User: The feature that catches my eye on this target is a glutamate on a strand, its side chain exposed where a binder can reach it, with more acidic residues in the loops around it. The protein is a DUF6292 domain-containing protein from Pseudonocardiaceae. Here are the two chains.
Target: MEHPEPDARTLERGLAEYVRAVAAAVGVPVESTTVEISDTATAYLGLPRRWLDRPDHDVMLVWSEQRGWSLAVETDPADDPVVIARQGGGDLVPPPGTVARFVADAVAGHHTGQESAGPAPLGTRRSLADRLEPYLHHSQ
Starting binder: SRRRRILRRLEREIEEAEAILAELRGIYAYYEELLDRAEARGGGPAVREEVYELRRILSFVGEGFREYHRLLARLRYRYHRAAAAPQ

Modelled complex:
Amino acid sequence: MEHPEPDARTLERGLAEYVRAVAAAVGVPVESTTVEISDTATAYLGLPRRWLDRPDHDVMLVWSEQRGWSLAVETDPADDPVVIARQGGGDLVPPPGTVARFVADAVAGHHTGQESAGPAPLGTRRSLADRLEPYLHHSQ
Amino acid sequence: SRRRRILRRLEREIEEAEAILAELRGIYAYYEELLDRAEARGGGPAVREEVYELRRILSFVGEGFREYHRLLARLRYRYHRAAAAPQ
């Protein structure tokens, strides 16, 4: 109880700005991104199906505060997306360019079969808010 | 035209998903407030049961958030594609 939680509105804004920067770096429309803060913090970006040669399935980039960035395929919104690649760096909130390289590598097929643990969780919402702080200054 | 019909259908689906998310946000906020009040009352056995039940409710509503945010990302991407595509 001695560590006050960050303001949820500020956390959501920081995450939204970070995800917009990631969308720009990856080369997808920012309007196709969403973020949500609830019992978990998550974000989703729609991707072209052709990047992963999946004509019948939606492809998305997924971020969560527990697992970091992943590429996933979704057939039914009610089901969990099927993860096909995880960004394996140690940073839960890597620079947008690092995420763009992860996506480019996945599109080129260089990441196959990675089941790395992914980045460690930050442990608190305060730690996440601190990592997102630089992105709050870009919204001017 | 067929392109305009596709865009209008996607607009309706996006609006429906946004409306559902707004409703879920209100429900989540309501139960989150109840949880905050329960936690402020301390840790007796009855309060611990109440906290456990409220966290379960928030988790179910949170799954709804995640489902509809995933859907919204898909629909907005499809809208962007349809609006930009030559035909």
């Amino acid at each position: 109880m001695e560590h006050p939680e960050p303001d949820a509105r500020t956390l959501e804004r920081g995450l939204a700005e970070y995800v917009r920067a990631v969308a720009a770096a990856v080369g997808v429309p920012v309007e196709s991104t969403t973020v949500e803060i609830s019992d978990t913090a998550t974000a989703y970006l729609g991707l072209p199906r052709r990047w992963l040669d999946r004509p019948d399935h939606d492809v998305m980039l997924v971020w969560s505060e527990q697992r970091g960035w992943s590429l996933a395929v979704e057939t039914d919104p009610a089901d969990d997306p099927v993860v096909i690649a995880r960004q394996g760096g140690g940073d839960l909130v890597p620079p947008p360019g690092t995420v763009a390289r992860f996506v480019a590598d996945a599109v080129a097929g260089h990441h196959t079969g990675q089941e790395s643990a992914g980045p460690a969780p930050l442990g608190t919402r305060r730690s996440l808010a601190d990592r997102l702080e630089p992105y709050l200054h870009h919204s001017q | 035209s067929r392109r305009r019909r596709i865009l209008r259908r996607l607009e309706r689906e996006i609006e429906e998903a946004e409306a559902i998310l707004a409703e879920l946000r209100g429900i989540y906020a309501y139960y989150e407030e109840l949880l905050d009040r329960a936690e402020a009352r301390g840790g007796g056995p009855a309060v611990r049961e109440e906290v456990y039940e409220l966290r379960r409710i928030l988790s179910f509503v949170g799954e709804g958030f995640r489902e509809y945010h995933r859907l919204l990302a898909r629909l907005r991407y499809r809208y962007h594609r349809a609006a930009a595509a030559p035909q």
That glutamate is Glu36. What does the starting design put against this surface, and how far can I trust the answers?

Expert: Mostly one helix, the binder's second, rich in arginine. Its Arg66 pairs with target Glu36 and Asp39, Arg70 with target Glu74, and Arg74 with target Asp58. Tyr28, on the first helix, reaches target Ser38 and Asp39. As for trust, the structures are modelled and the verdicts on binding are computed from them; nothing here is measured.

User: Begin with His69→Arg plus Arg78→Glu. Binder His69 hydrogen-bonds through its backbone to target Thr34 and lies against Thr34, Glu36 and Tyr44. Binder Arg78 forms a salt bridge with target Asp58, though it also sits near target Arg49. Is the effect of the pair on affinity positive, negative, or null?

Expert: Negative, by a large predicted margin, so the starting design remains the current lead. The model settles on no trustworthy pose, so there are no new contacts to read. One likely factor is that Glu78 would set a negative charge near Asp58, but the two substitutions can't be separated.

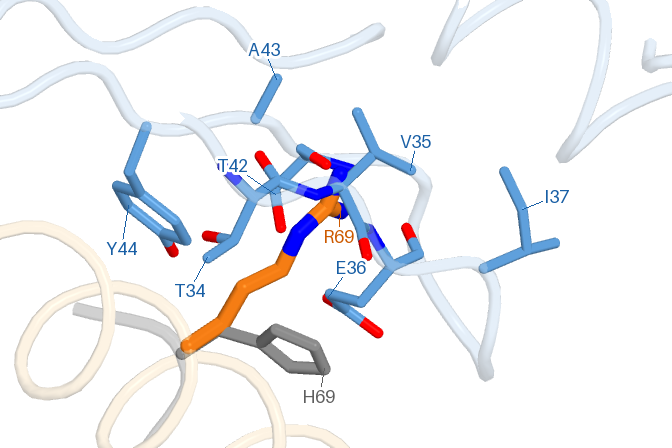
His69→Arg laid onto the earlier design's pose, near target Thr34, Glu36 and Tyr44; old side chain gray, new one orange, target residues blue. These views use one predicted model apiece and draw its polar contacts as dashes; some don't hold up in repeat predictions, and the text doesn't count them.

User: Next trial: Tyr28→Phe plus Leu58→Ala. Tyr28 touches target Ser38, and its side chain hydrogen-bonds to the backbone of Asp39. Leu58 only grazes Asp39. Is this variant a stronger binder?

Expert: No, it's predicted to be a much weaker one, and the lead doesn't change. Again the model offers no reliable pose. Phenylalanine lacks the hydroxyl that tyrosine uses for its hydrogen bond, which may contribute, but the trimmed Leu58 could matter as well.

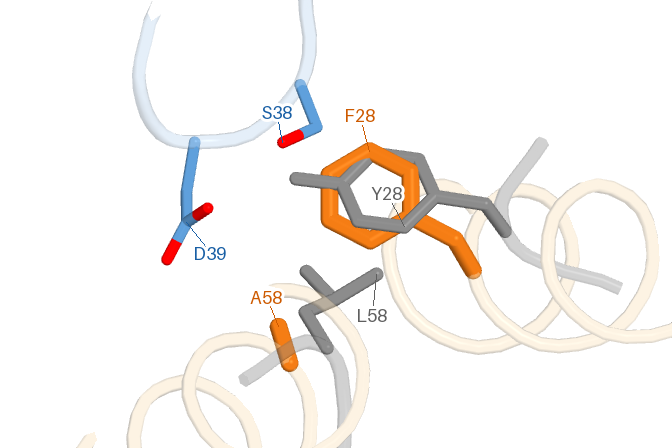
Tyr28→Phe and Leu58→Ala beside target Ser38 and Asp39.

User: Now Phe65→Tyr plus His80→Leu. Phe65 rests on target Ser38, and His80 on target Pro29. True or false: this variant would outperform the current lead in binding the target.

Expert: False; the prediction has it underperforming badly, and the lead stays. Here the pose can be read. Tyr65 touches Glu36 instead of Ser38, while Leu80 still sits on Pro29. Nearby, Arg66 loses its hydrogen bond to Thr40, Glu67 its contact with Pro77, and Tyr77 its contact with Pro29. Those losses point the same way as the verdict but don't fully explain its size.

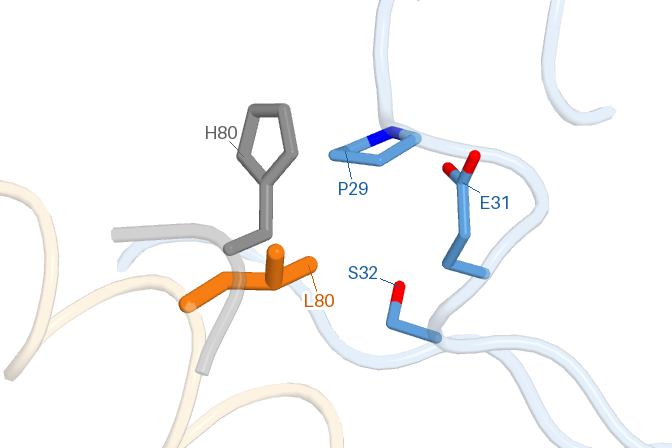
His80→Leu near target Pro29, Glu31 and Ser32.

User: Then Glu67→Tyr plus Ala73→Val. Glu67 lies on target Pro77 and Ala78, in a loop with several aspartates. Ala73 makes a small contact with target Tyr44. Is the effect on affinity positive, negative, or null?

Expert: Positive, according to the prediction, and this variant becomes the current lead. Tyr67 covers the same Pro77 and Ala78, and Val73 now reaches Ser32, Thr33, Thr34, Tyr44 and Leu45. Arg74 gains a side-chain hydrogen bond to the backbone of Thr75, while His69 loses its backbone bond to Thr34 and Leu72 its contact there. A plausible reason is more nonpolar surface in contact, with a negative charge removed from an acidic neighbourhood. The pair shares the credit.

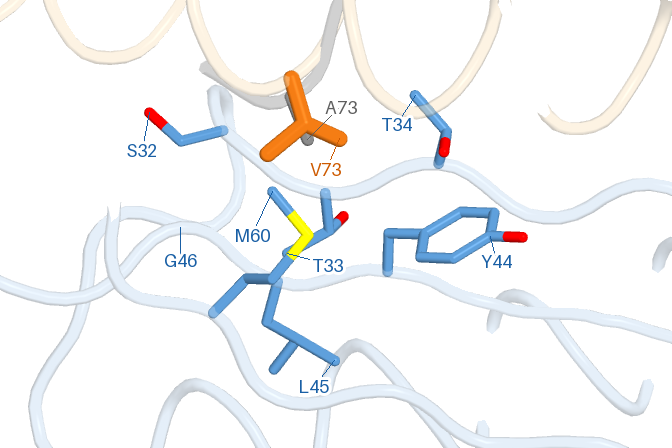
Ala73→Val among target Ser32, Thr33, Thr34, Tyr44 and Leu45.

User: From that new lead, take Gly62→Ser plus Val73→Thr. Gly62 barely meets target Ser38 and Asp39; Val73 has the broad contact you just described. Is this variant a stronger binder?

Expert: No, a far weaker one by prediction, and the lead holds. The binder shifts to a different pose, in which Ser62 has no lasting contact and Thr73 touches only Glu36 and Tyr44. Threonine is about valine's size but more polar, which may suit this patch less. With Gly62 changed too, that remains a guess.

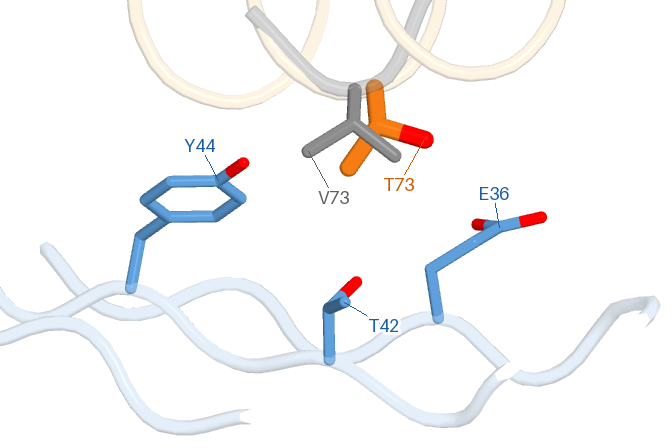
Val73→Thr near target Glu36, Thr42 and Tyr44, with the old binder laid onto the new pose.

User: Tyr67→Leu plus Arg74→Glu is next. Tyr67 lies on target Pro77 and Ala78. Arg74 pairs with target Asp58, touches Pro77, and hydrogen-bonds to the backbone of Thr75. True or false: this variant would outperform the current lead.

Expert: False; it is expected to fall far short, and the lead is unchanged. No dependable pose emerges. Glu74 would turn an attraction to Asp58 into a repulsion, the likeliest single problem, though the loss of Tyr67's ring may add to it.

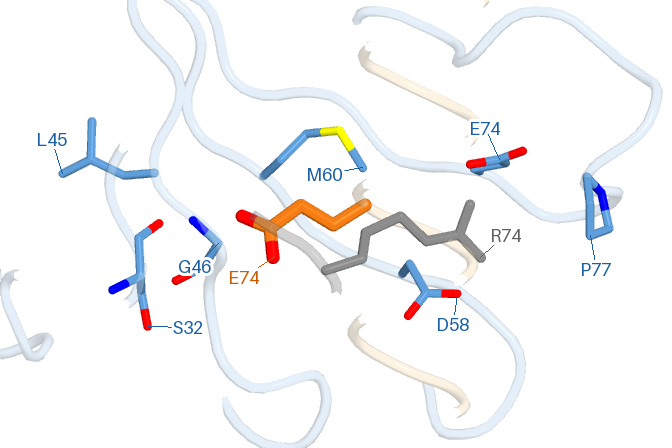
Arg74→Glu near target Asp58, Met60, Glu74 and Pro77.

User: What about Phe65→Gln plus Arg66→Val? Phe65 touches target Glu36 and Ser38. Arg66 pairs with target Asp39, hydrogen-bonds to Thr40 and lies along Thr42. Positive, negative, or null for affinity?

Expert: Negative, and strongly so in the prediction; the lead stays put. The model can't place this variant with confidence. Valine has no charge to offer Asp39 and no way to hydrogen-bond through its side chain, which probably hurts, but Phe65 changed at the same time.

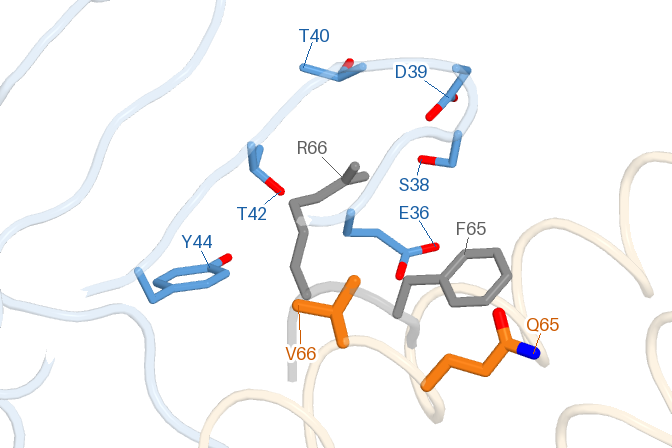
Phe65→Gln and Arg66→Val near target Glu36, Ser38, Asp39, Thr40 and Thr42.

User: Try Tyr28→Phe again, this time plus Arg70→Glu. Tyr28 has its contacts at target Ser38 and Asp39. Arg70 pairs with target Glu74, touches Tyr44, Met60 and Pro81, and hydrogen-bonds to the backbone of Pro77. Is this variant a stronger binder?

Expert: No, it's predicted to bind far more weakly, leaving the lead as it was. There is no pose worth interpreting. Placing Glu70 where an arginine faced target Glu74 brings two negative charges together, a likely cause, though Tyr28→Phe may contribute.

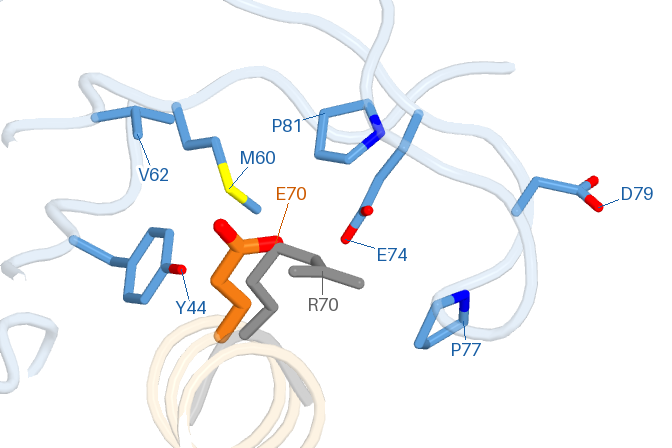
Arg70→Glu laid onto the earlier design's pose, near target Tyr44, Met60, Glu74, Pro77 and Pro81.

User: A milder-looking trial: Arg55→Lys plus Arg76→Gln. Arg55 has no lasting contact with the target, and Arg76 lies against target Glu31. True or false: this variant would outperform the current lead.

Expert: False; it would underperform, by a plain rather than a large predicted margin, and the lead remains. Lys55 is still out of contact. Gln76 only brushes Glu31, Ser32 and Thr33. Losing a positive charge beside Glu31 is the probable reason.

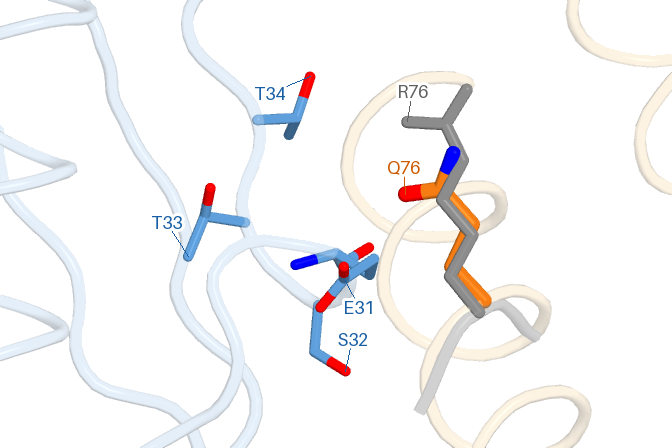
Arg76→Gln near target Glu31, Ser32, Thr33 and Thr34.

User: Arg66→Ile plus Leu72→Lys, then. Arg66 still has its salt bridge to target Asp39, its hydrogen bond to Thr40 and its contact with Thr42. Leu72 scarcely meets Thr34. Is the effect positive, negative, or null?

Expert: Negative, with a large predicted drop, and no change of lead. Once more the pose is too uncertain to read. Isoleucine, like valine earlier, can't answer Asp39's charge. That fits both results at position 66, though each came with a second substitution.

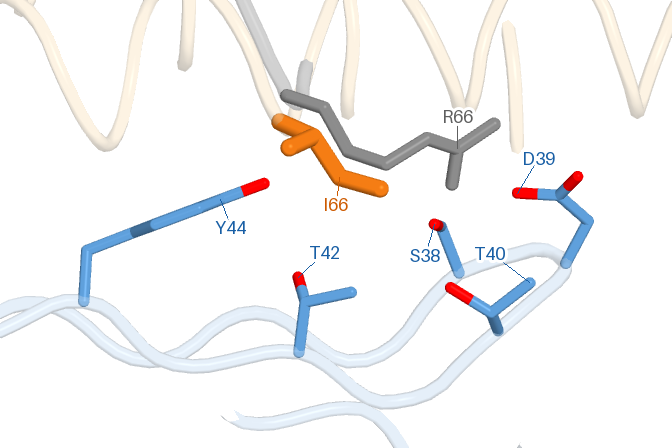
Arg66→Ile laid onto the earlier design's pose, near target Ser38, Asp39, Thr40 and Thr42.

User: Consider Phe65→Tyr plus Tyr67→Ile. Phe65 touches target Glu36 and Ser38; Tyr67 covers Pro77 and Ala78. Is this variant a stronger binder?

Expert: No, it's a weaker binder by prediction, though not drastically, and the lead is kept. Tyr65 keeps Glu36 but loses Ser38, Ile67 still covers Pro77 and Ala78, and Arg66 gains a hydrogen bond to Ser38. Ile67 gives up an aromatic ring against a proline, which may cost something; the contacts alone don't settle it.

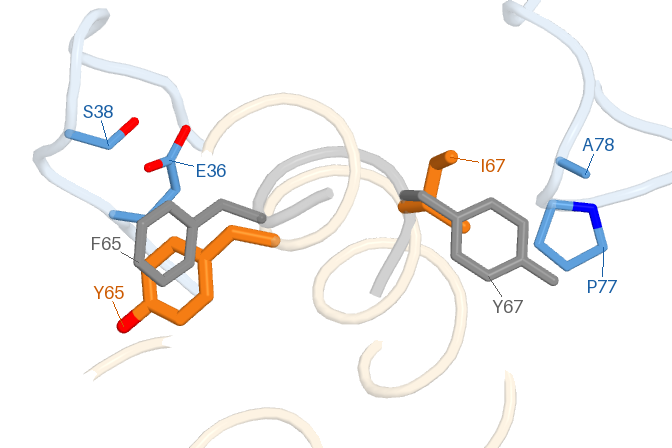
Phe65→Tyr and Tyr67→Ile near target Glu36, Ser38, Pro77 and Ala78.

User: Now two arginines at once: Arg70→Pro plus Arg74→Asp. Arg70 pairs with target Glu74 and hydrogen-bonds to the backbone of Pro77; Arg74 pairs with target Asp58 and hydrogen-bonds to the backbone of Thr75. True or false: this variant would outperform the current lead.

Expert: False; a steep loss is predicted, and the lead stands. The model finds no convincing pose. Proline tends to disrupt a helix, and both positive charges are gone, so the result is unsurprising, but it can't be assigned to either position.

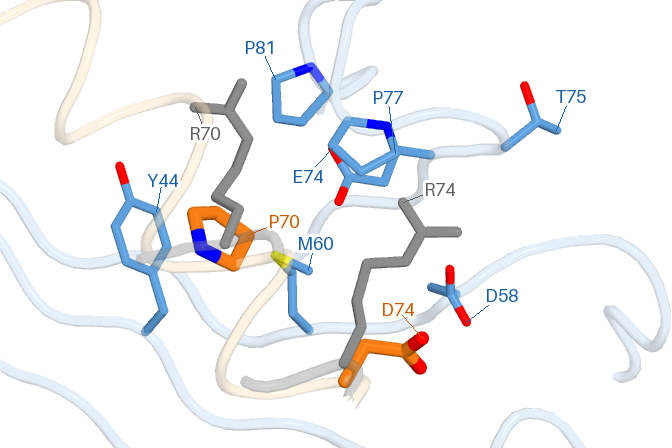
Arg70→Pro and Arg74→Asp laid onto the earlier design's pose, near target Asp58, Met60, Glu74, Thr75 and Pro77.

User: Tyr28→Gly plus Arg74→Met keeps Arg70 in place. Tyr28 sits at target Ser38 and Asp39, and Arg74 has the same bonds to Asp58 and Thr75. What is the effect on affinity: positive, negative, or null?

Expert: Negative, and large, in the prediction; the lead is untouched. Gly28 has no lasting contact. Met74 touches Asp58 and Met60 but can form no salt bridge, and Arg66 trades its hydrogen bond to Thr40 for simple contact. The lost side chain at 28 and the lost charge at 74 are both reasonable suspects.

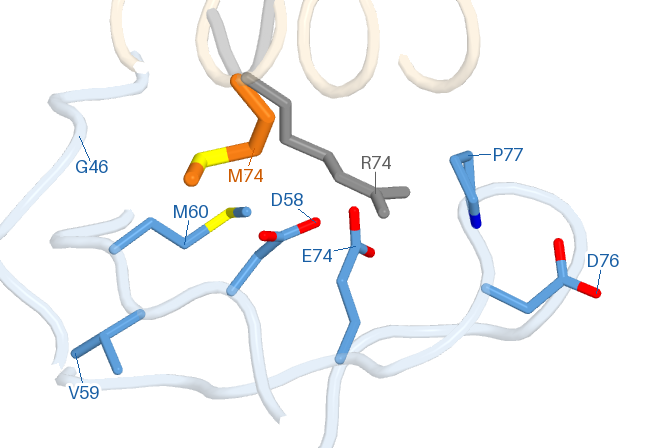
Arg74→Met near target Asp58, Val59, Met60, Glu74 and Pro77.

User: Next, Phe65→Lys plus Tyr77→Arg. Phe65 touches target Glu36 and Ser38. Tyr77 touches target Ser32, Gly46, Leu47 and Pro48. Is this variant a stronger binder?

Expert: Yes, stronger by prediction, and it takes over as the current lead. Lys65 forms a salt bridge with Glu36. Arg77 pairs with Asp58 and target Glu74, and its side chain hydrogen-bonds to the backbone of Leu47 and Val59. Arg70 swaps its salt bridge with Glu74 for hydrogen bonds to Thr75. Two new positive charges facing acids probably explain the gain, which belongs to the pair.

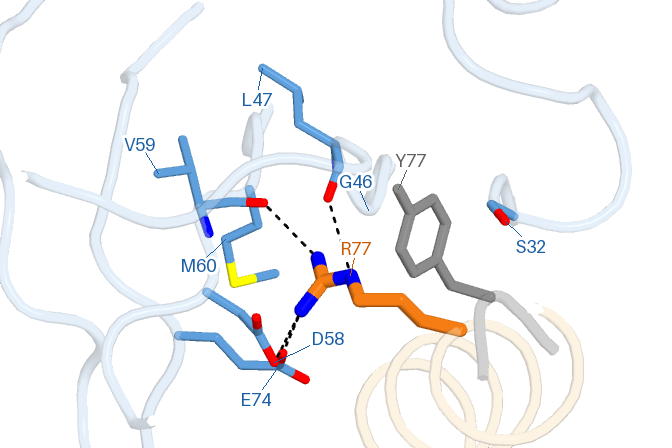
Tyr77→Arg near target Gly46, Leu47, Asp58, Val59 and Glu74.

User: With that lead, take Tyr28→Trp plus Arg76→Tyr. Tyr28 touches target Ser38 and Asp39 and hydrogen-bonds to the backbone of Asp39; Arg76 now just grazes Glu31. True or false: this variant would outperform the current lead.

Expert: False; it would underperform, with a plain predicted loss, and the lead stays. Trp28 keeps both contacts but not the hydrogen bond. Tyr76 lies on Glu31 and Ser32. Lys65 and Arg66 gain polar contacts, while His69 loses its hydrogen bond to Glu36. As with glutamine, position 76 loses its positive charge near Glu31, a possible reason.

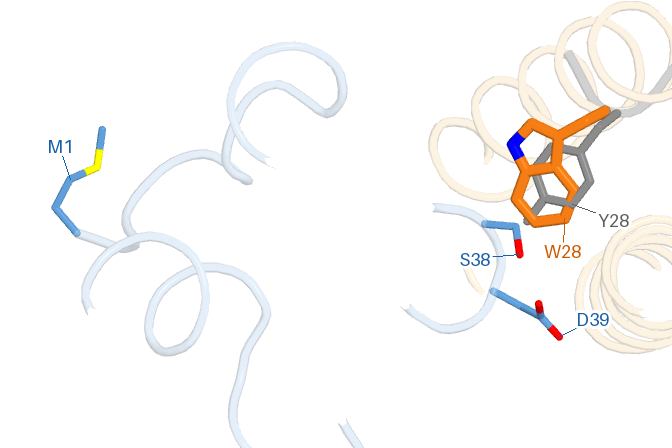
Tyr28→Trp near target Met1, Ser38 and Asp39.

User: Then Tyr28→Trp plus Arg55→Gln separates tryptophan from the change at 76. Tyr28's contacts are as before, and Arg55 has none that last. Positive, negative, or null?

Expert: Null: the prediction puts it about level, so the current lead is kept. Trp28 again holds Ser38 and Asp39 without the hydrogen bond, Gln55 stays out of contact, and Arg66 gains a hydrogen bond to Ser38. A large aromatic seems enough at 28, which shifts suspicion for the previous loss towards Arg76→Tyr.

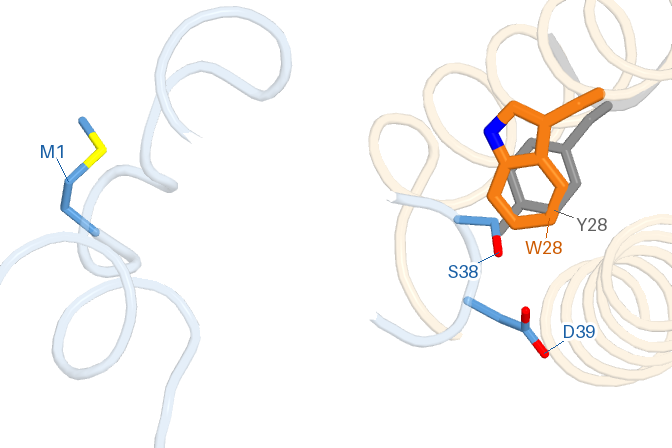
Tyr28→Trp, from the trial with Arg55→Gln, near target Met1, Ser38 and Asp39.

User: Consider Arg74→Tyr plus Arg77→Ala. Binder Arg74 now pairs with target Glu74 and hydrogen-bonds to the backbone of Thr75; Arg77 pairs with Asp58 and Glu74 and bonds to the backbone of Leu47 and Val59. Is this variant a stronger binder?

Expert: No, it's predicted to be much weaker, and the lead holds. Tyr74 touches Asp58 and Pro77, Ala77 reaches nothing, and Arg70 loses its hydrogen bonds to Thr75. Removing two positive charges from an acidic patch is the likely reason, with the shares unknown.

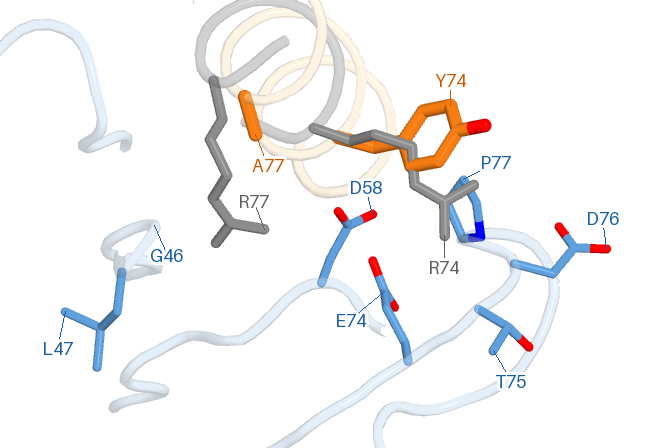
Arg74→Tyr and Arg77→Ala near target Gly46, Leu47, Asp58, Glu74 and Thr75.

User: And Arg55→Met plus Tyr67→Phe? Arg55 is out of contact, and Tyr67 covers target Pro77 and Ala78. True or false: this variant would outperform the current lead.

Expert: False; the two would tie, by prediction, and the lead isn't replaced. Phe67 covers the same two residues and Met55 touches nothing. The ring at 67 seems to matter more than its hydroxyl.

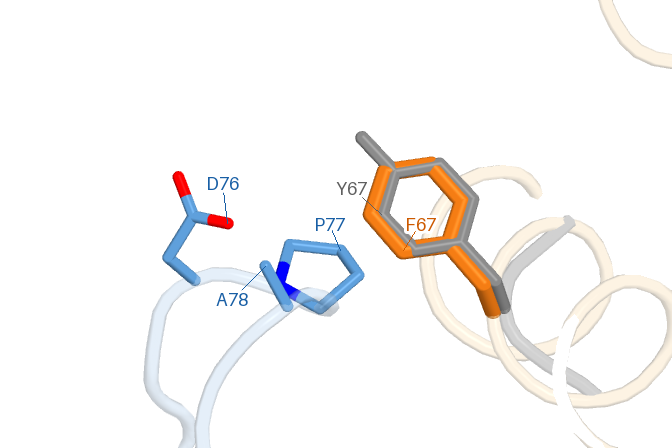
Tyr67→Phe near target Asp76, Pro77 and Ala78.

User: Which design is the overall best, then?

Expert: The one carrying Glu67→Tyr, Ala73→Val, Phe65→Lys and Tyr77→Arg, predicted to bind better than the start.
Final binder: SRRRRILRRLEREIEEAEAILAELRGIYAYYEELLDRAEARGGGPAVREEVYELRRILSFVGEGKRYYHRLLVRLRRRYHRAAAAPQ

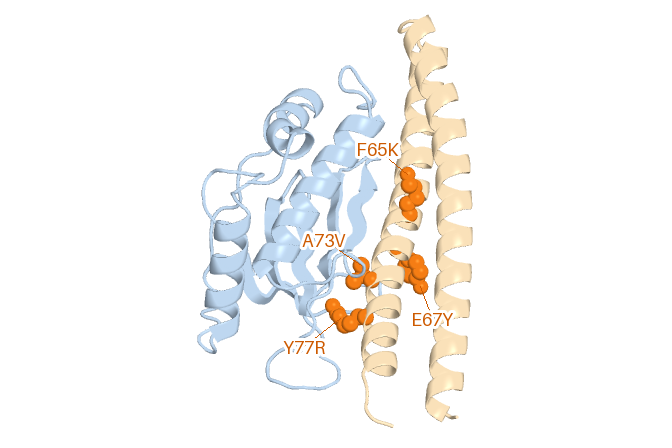
The whole final complex, target pale blue and binder pale orange, with the side chains that differ from the start as orange spheres.

User: So what does this target want from a binder?

Expert: The predictions favor a helix that sets positive charge against the target's acids and a few nonpolar side chains between them. Arg66 serves Asp39, Lys65 serves Glu36, and Arg70, Arg74 and Arg77 serve the stretch around Asp58, Glu74 and Thr75. Every replacement tried at 66, 70 or 74 came with a large predicted loss, though always alongside another substitution. Avoid acids at 70 and 74 above all, and uncharged side chains at 66. Arg76 is worth keeping near Glu31.

Position 67 wants an aromatic ring over Pro77 and Ala78: tyrosine and phenylalanine look equivalent, while leucine and isoleucine appeared only in losing pairs. Position 28 wants a large aromatic at Ser38 and Asp39; tyrosine and tryptophan do equally well, glycine and phenylalanine fared badly in company, and the contacts don't fully explain why phenylalanine should. Valine suits 73 better than threonine, with the same caution about paired changes. Position 55 touches nothing and looks free to vary. Whether any of these designs really binds is still unknown.